# Designing a nanobody against the PpiC domain of SurA

The target is the PpiC domain of the chaperone SurA from Ralstonia nicotianae.

Target sequence: VQEYNVAQILVPVAEDASAEQKAAARGKAESLLKQVQGGADFAKLARDSSGAPEAAQGGELGLRPIGRLPAQFANAVVDLKPGQVVDQVIESPAGFHVLKLVD

Starting nanobody, numbered sequentially along the chain: QVQLQESGGGLVQPGGSLRLSCAASGSTDFINAMGWYRQPPGKQREWVATILYSGTTSYADSVKGRFAISRDNAKNTVYLQMNDLKPEDTAVYYCNAYTLMGISWGQGTQVTVSS

Predicted structure:
């Protein structure tokens, strides 16, 4: 069974937030993505900046089969190699996500 | 959507124990974490415990050593074992689920610790 360990940094924003609030959250997420792409430690950024429950674990979601990932996450990571970061911010009802394939 | 149903609340004497259950149904494939919160009478809701998909658990300081969160993956059910209960543990206990796409909450179950 093929399993994936994806890590995330979540910048949370309410689904009903104003366009300005969402743009600010997207900008923060895009800044975090640029930092990781520039070599920043993903796990440290997750611990410091992520609003998700797994932030303290470096953002790691834990090994799971592809069917336990939403299609947006699965499609973004399925062709990556371990250590690679998804090259765009992902939007969801929970906010904006920076994703990395750990394993 | 994830739907959550709590059970196991009730009246108990100080020093006693209760086990709360929270069964998840619906779109449970994307649950990333489940947890328990409580709302004491006249106070704001406060965090109690969380269990991640990985199995890692965490607890509020006020309940460490007395409460234990656990999970049965086959049943999509989370438990909160509450031991050595005190009057200040009296609250409505809420289960929640963090999915990768949002948060779901249960309706709550009353726990009353009284002589």
């Amino acid at each position: 069974v093929q399993e994936y360990n994806v890590a995330q940094i979540l910048v949370p924003v309410a689904e009903d937030a104003s366009a300005e609030q969402k743009a600010a959250a997207r900008g923060k997420a895009e800044s975090l993505l640029k930092q990781v792409q520039g070599g920043a430690d993903f796990a440290k950024l997750a611990r410091d900046s992520s609003g998700a429950p797994e932030a303290a674990q470096g953002g790691e979601l834990g090994l799971r089969p592809i069917g336990r990932l939403p299609a947006q996450f699965a499609n973004a990571v399925v062709d990556l190699k371990p250590g690679q970061v998804v090259d765009q911010v992902i939007e969801s009802p929970a906010g904006f996500h920076v994703l990395k394939l750990v394993d | 959507q994830v739907q959550l149903q709590e059970s196991g609340g009730g009246l108990v004497q100080p020093g006693g124990s209760l086990r709360l259950s929270c069964a998840a149904s619906g779109s449970t494939d994307f649950i990333n974490a489940m947890g328990w919160y409580r709302q004491p009478p006249g106070k704001q809701r406060e965090w109690v415990a969380t269990i991640l998909y990985s199995g890692t658990t965490s607890y509020a300081d006020s309940v460490k050593g007395r409460f234990a969160i656990s999970r049965d993956n086959a049943k999509n059910t989370v438990y909160l074992q509450m031991n050595d209960l005190k009057p200040e543990d009296t609250a409505v206990y809420y289960c929640n689920a963090y999915t990768l796409m949002g948060i779901s909450w249960g309706q709550g179950t009353q726990v009353t610790v009284s002589s």

All structures and outcomes here are computational predictions, not measurements.

## Design 1: Tyr53Leu

Tyr53Leu in the binder: keep or toss, binding-wise?

Result: Toss; predicted binding worsens. Tyr53, in CDR2, rests against the target's Arg64, and with leucine the complex cannot be placed reliably. A flat aromatic ring probably suits arginine's charged, planar tip better than a branched hydrocarbon does.

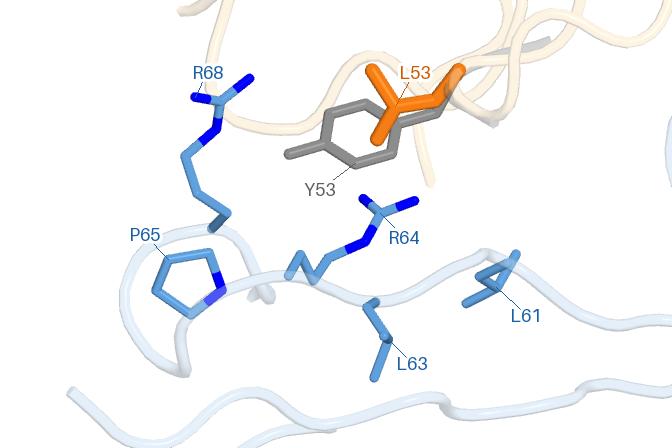
Tyr53Leu near target Leu61, Arg64 and Arg68, with the old side chain gray, the new one orange and target residues blue. Each close-up shows one of several predicted models, with close polar atoms joined by dashes; some don't hold up in repeat predictions, and the text doesn't count them.

## Design 2: Asp29Trp

What is the verdict on Asp29Trp: a help, a hindrance, or neither?

Result: A hindrance to predicted binding. Asp29, in CDR1, only grazes the target's Arg68, yet tryptophan leaves the binding pose uncertain. Losing a negative charge near arginine may matter, as may the added bulk.

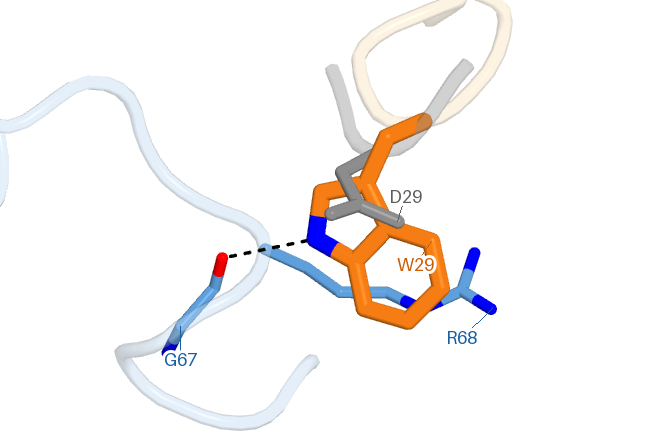
Asp29Trp with target Gly67 and Arg68.

## Design 3: Leu52Trp

Briefly: Leu52Trp and binding?

Result: It greatly impairs predicted binding. Leu52, in CDR2, lies against the target's Pro53, Glu54 and Gln57. No dependable pose emerges with tryptophan, whose double ring may be too large for this spot.

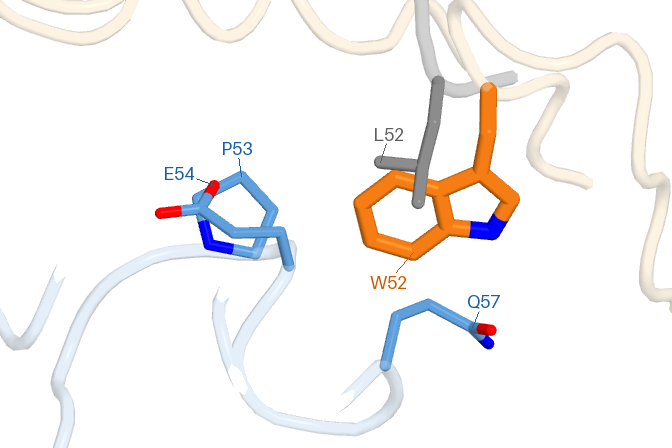
Leu52Trp with target Pro53, Glu54 and Gln57.

## Design 4: Ser54Thr

Does Ser54Thr cost us anything in binding to the target?

Result: No, it gains predicted binding and is carried forward. The binder's Ser54, in CDR2, has no consistent contact, whereas threonine brushes the target's Leu61 and Gly62. Its extra methyl group may add a little packing, though so light a touch hardly explains the gain.

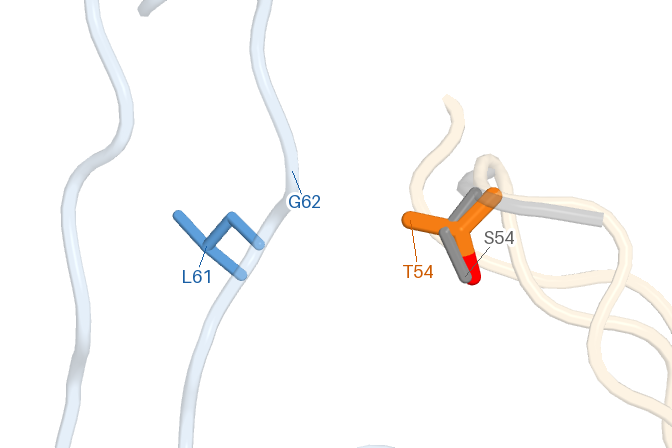
Ser54Thr with target Leu61 and Gly62.

## Design 5: Leu52Glu

Leu52Glu: keep or toss?

Result: Toss; modelled binding falls far below the best design so far. Leucine's packing against the target's Pro53, Glu54 and Gln57 gives way to an unresolved pose. Glutamate offers proline less nonpolar surface and may repel Glu54.

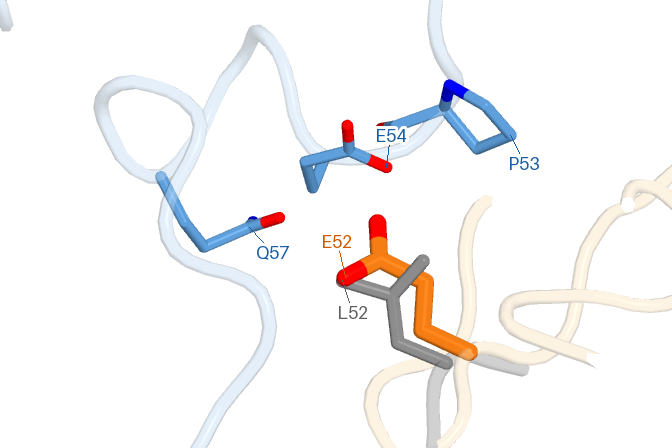
Leu52Glu with target Pro53, Glu54 and Gln57.

## Design 6: Leu100Val

Is Leu100Val a help, a hindrance, or neither?

Result: A hindrance, by prediction. Leu100, in CDR3, sits on a hydrophobic patch formed by the target's Leu61, Pro70 and Phe73. Valine reaches the same residues, and the binder's Asp29 now leans on target Arg68. The contacts show no loss, but the shorter side chain may fill the patch less snugly.

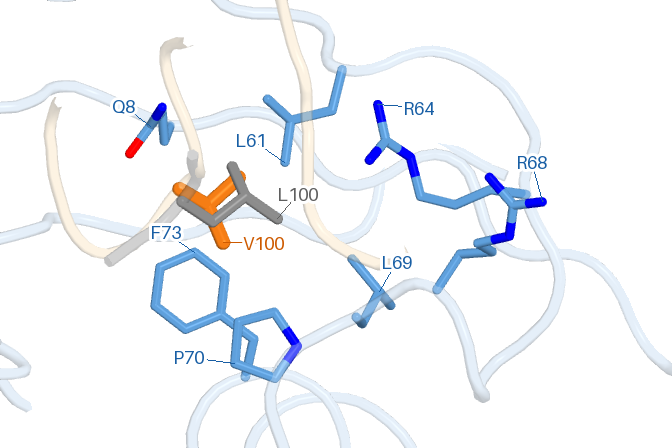
Leu100Val with target residues including Leu61, Pro70 and Phe73.

## Design 7: Leu52Lys/Gly102Pro

In short: Leu52Lys/Gly102Pro and binding?

Result: The pair severely impairs computed binding. Beforehand, Leu52 covers the target's Pro53, Glu54 and Gln57, and Gly102 in CDR3 skims target Ala94; afterwards there is no trustworthy pose. Lysine brings charge to a packing site and proline constrains the backbone, so either could be responsible.

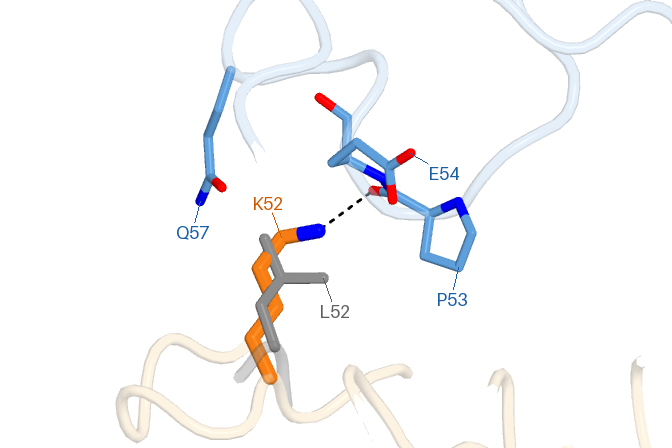
Leu52Lys with target Pro53, Glu54 and Gln57.

## Design 8: Phe30Asp

Does Phe30Asp cost us any binding?

Result: Yes, predicted binding drops. Phe30, in CDR1, spans the target's Arg68, Leu69 and Pro70, while aspartate retains only Pro70. Despite the nearby arginine, a broad nonpolar ring seems more useful here than a negative charge.

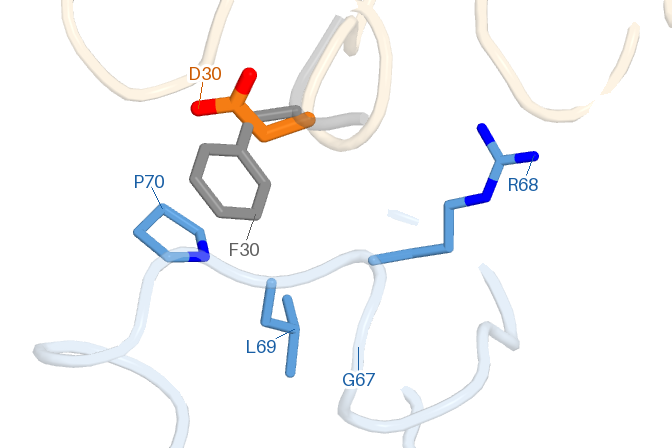
Phe30Asp with target Gly67, Arg68, Leu69 and Pro70.

## Design 9: Leu100Asp

Should we keep Leu100Asp or toss it?

Result: Toss; expected binding is far worse. Leucine nestles among the target's Leu61, Pro70 and Phe73, but the aspartate variant has no convincing pose. Burying a charge against these nonpolar residues is probably costly.

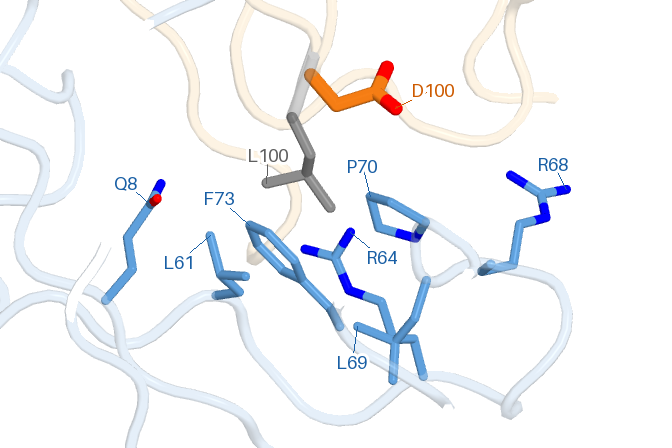
Leu100Asp with target residues including Leu61, Pro70 and Phe73.

## Design 10: Thr50Gly/Thr54Gln

What is the verdict on Thr50Gly/Thr54Gln: help, hindrance, or neither?

Result: A hindrance to modelled binding. CDR2 position 50 has no lasting target contact before or after. Where Thr54 only brushes the target's Leu61 and Gly62, glutamine packs against Gly62 and hydrogen-bonds to the backbone of target Glu60. These contacts do not explain the decline; glycine might loosen the binder's structure, but neither substitution is tested alone.

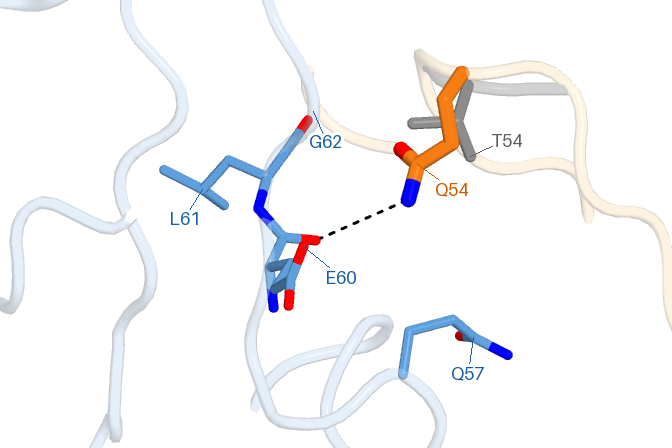
Thr54Gln with target Gln57, Glu60, Leu61 and Gly62.

## Design 11: Asn32Gln/Met101Leu

Briefly: Asn32Gln/Met101Leu and binding?

Result: The pair improves predicted binding, and both substitutions join Thr54 in the best design so far. In CDR1, the longer Gln32 preserves asparagine's hydrogen bonds to the target's Glu54 and Arg64 and adds packing against Glu54 and Leu61. In CDR3, Leu101 keeps methionine's contact with target Pro70 and trades those with Ser92 and Pro93 for a backbone-to-backbone hydrogen bond with Ala94. This design alone cannot divide the credit.

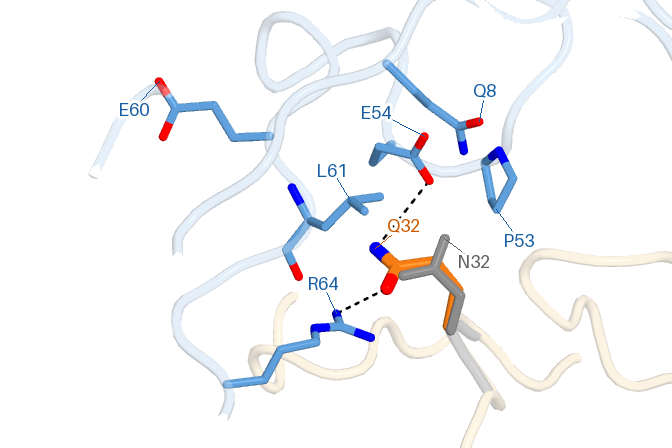
Asn32Gln with target residues including Glu54, Leu61 and Arg64.

## Design 12: Leu101Met

Does Leu101Met cost us anything in binding?

Result: Yes, some computed binding is lost. Methionine touches the target's Pro70 and Ser92, but the backbone hydrogen bond to Ala94 disappears. Since Gln32 stays, this reversal shows that leucine itself contributes, perhaps by positioning the CDR3 backbone for that bond.

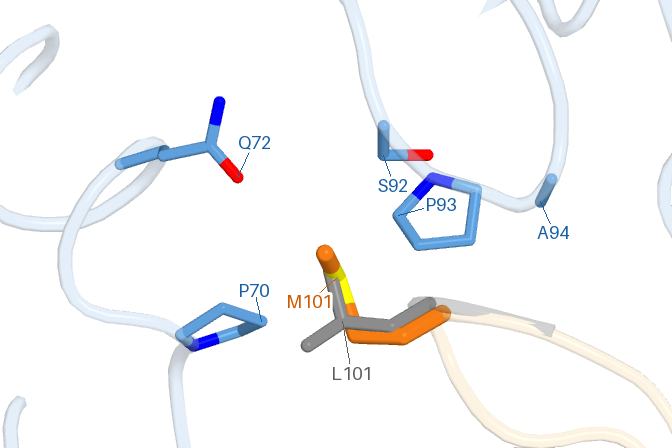
Leu101Met with target residues including Pro70, Ser92 and Ala94.

## Design 13: Tyr98Phe/Leu100Phe

Tyr98Phe/Leu100Phe: keep or toss, binding-wise?

Result: Toss; predicted binding weakens. In CDR3, Phe98 retains tyrosine's contact with the target's Pro53 and adds Leu10. Phe100 keeps leucine's partners, adds target Leu69, and hydrogen-bonds through its backbone to Ser92. However, the binder's Leu101 loses its bond to target Ala94. The new packing may shift the loop unfavorably, though neither substitution can be singled out.

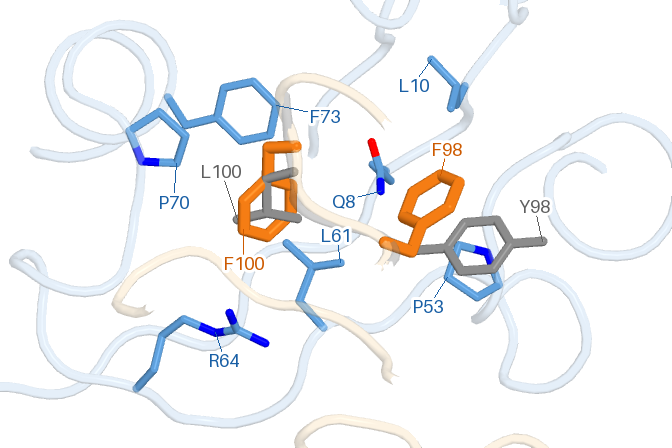
Tyr98Phe/Leu100Phe with target residues including Leu10, Pro53, Leu61, Pro70 and Phe73.

## Design 14: Leu52Tyr/Leu101Phe

Would Leu52Tyr/Leu101Phe be a help, a hindrance, or neither?

Result: A major hindrance, as modelled. Leu52 had met the target's Pro53, Glu54 and Gln57, while Leu101 had touched Pro70 and bonded to Ala94. With both rings present, the binder's placement becomes doubtful. Crowding at position 52 would echo the tryptophan result, but Phe101 could also contribute.

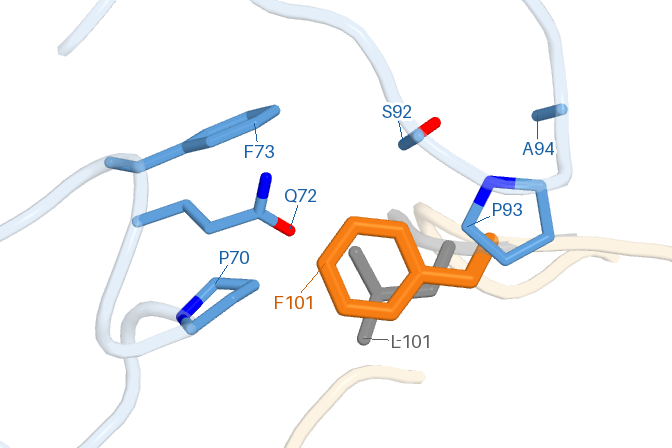
Leu101Phe with target residues including Pro70, Phe73 and Ala94.

## Design 15: Leu52Ile

Leu52Ile and binding?

Result: It impairs predicted binding. Isoleucine holds on to the target's Pro53 and Gln57 but misses Glu54. The binder's Gln32 also stops packing against Glu54, although it gains a hydrogen bond to the backbone of target Leu61, and Asp29 settles against target Arg68. Isoleucine matches leucine in size and hydrophobicity, so the site appears sensitive to branching too.

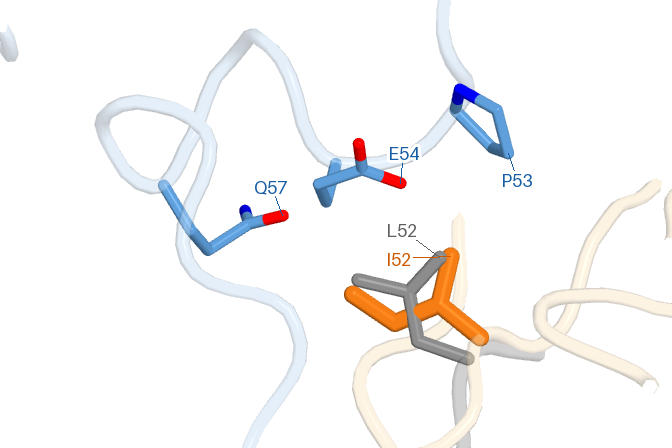
Leu52Ile with target Pro53, Glu54 and Gln57.

## Design 16: Asp29Glu

Does Asp29Glu cost us any binding?

Result: No cost; predicted binding stays about the same, and Asp29 is retained. Both acids make only glancing contact with the target's Gly67 and Arg68. This edge position apparently tolerates a modest extension that preserves its charge.

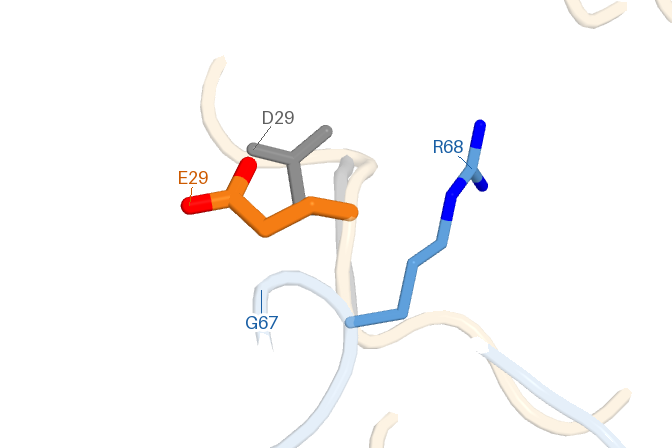
Asp29Glu with target Gly67 and Arg68.

## Design 17: Ala33Glu/Leu100Met

Ala33Glu/Leu100Met: keep or toss?

Result: Toss; computed binding worsens sharply. Ala33, in CDR1, sits against the target's Pro53, and Leu100 against Leu61, Pro70 and Phe73; the variant yields no reliable arrangement. Glutamate may be too large and charged for alanine's place, but methionine's share of the loss is unknown.

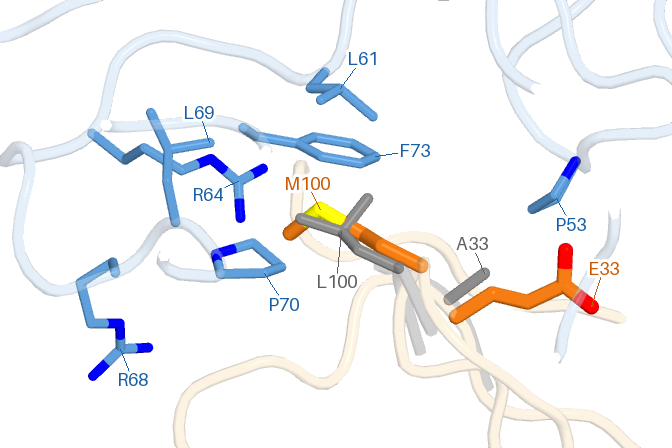
Ala33Glu/Leu100Met with target residues including Pro53, Leu61, Pro70 and Phe73.

## Design 18: Gly102Leu

And the verdict on Gly102Leu: help, hindrance, or neither?

Result: A help to predicted binding, so it is kept. Glycine only skims the target's Ala94, whereas leucine supplies a nonpolar side chain that rests on Pro93. The binder's Tyr98 gains a hydrogen bond to target Gln8, and Leu101 adds packing against Phe73 and a backbone hydrogen bond to Ser92. Although Leu52 loses contact with target Gln57, CDR3 seems better seated overall.

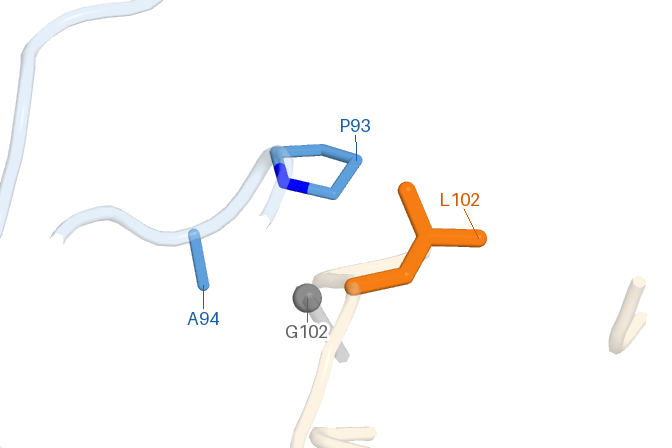
Gly102Leu with target Pro93 and Ala94.

## The final design

Design 18 is the best overall, carrying Asn32Gln/Ser54Thr/Met101Leu/Gly102Leu. Its interface is modelled with confidence, and its predicted binding is far better than the starting nanobody's.

Final sequence: QVQLQESGGGLVQPGGSLRLSCAASGSTDFIQAMGWYRQPPGKQREWVATILYTGTTSYADSVKGRFAISRDNAKNTVYLQMNDLKPEDTAVYYCNAYTLLLISWGQGTQVTVSS

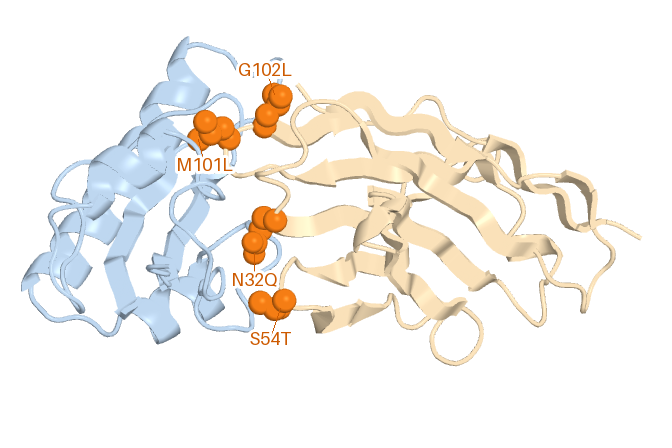
The final complex, with the target pale blue, the binder pale orange and side chains that differ from the start as orange spheres.

## What does this target want from a binder?

The predictions favor well-fitted nonpolar side chains on the target's proline-bearing loops. In CDR3, that means Leu100 on the target's Leu61, Pro70 and Phe73, Leu101 on Pro70 and Phe73 with backbone bonds to Ser92 and Ala94, and Leu102 on Pro93. Around target Pro53, they favor keeping the binder's Leu52, small Ala33 and Tyr98, which also bonds to target Gln8.

Aromatic rings suit binder positions 30 and 53, facing the target's Arg68–Pro70 stretch and Arg64 respectively. An amide at binder position 32 supplies hydrogen bonds to target Glu54 and Arg64. At the margins, threonine is favored over serine at position 54, and either acid serves at 29.

The predictions argue against charge at binder positions 30, 52 and 100, tryptophan at 29 or 52, and even close substitutes for leucine at 52, 100 and 101. Extra contacts alone do not ensure better modelled binding: shape and the preservation of neighboring interactions appear to matter too.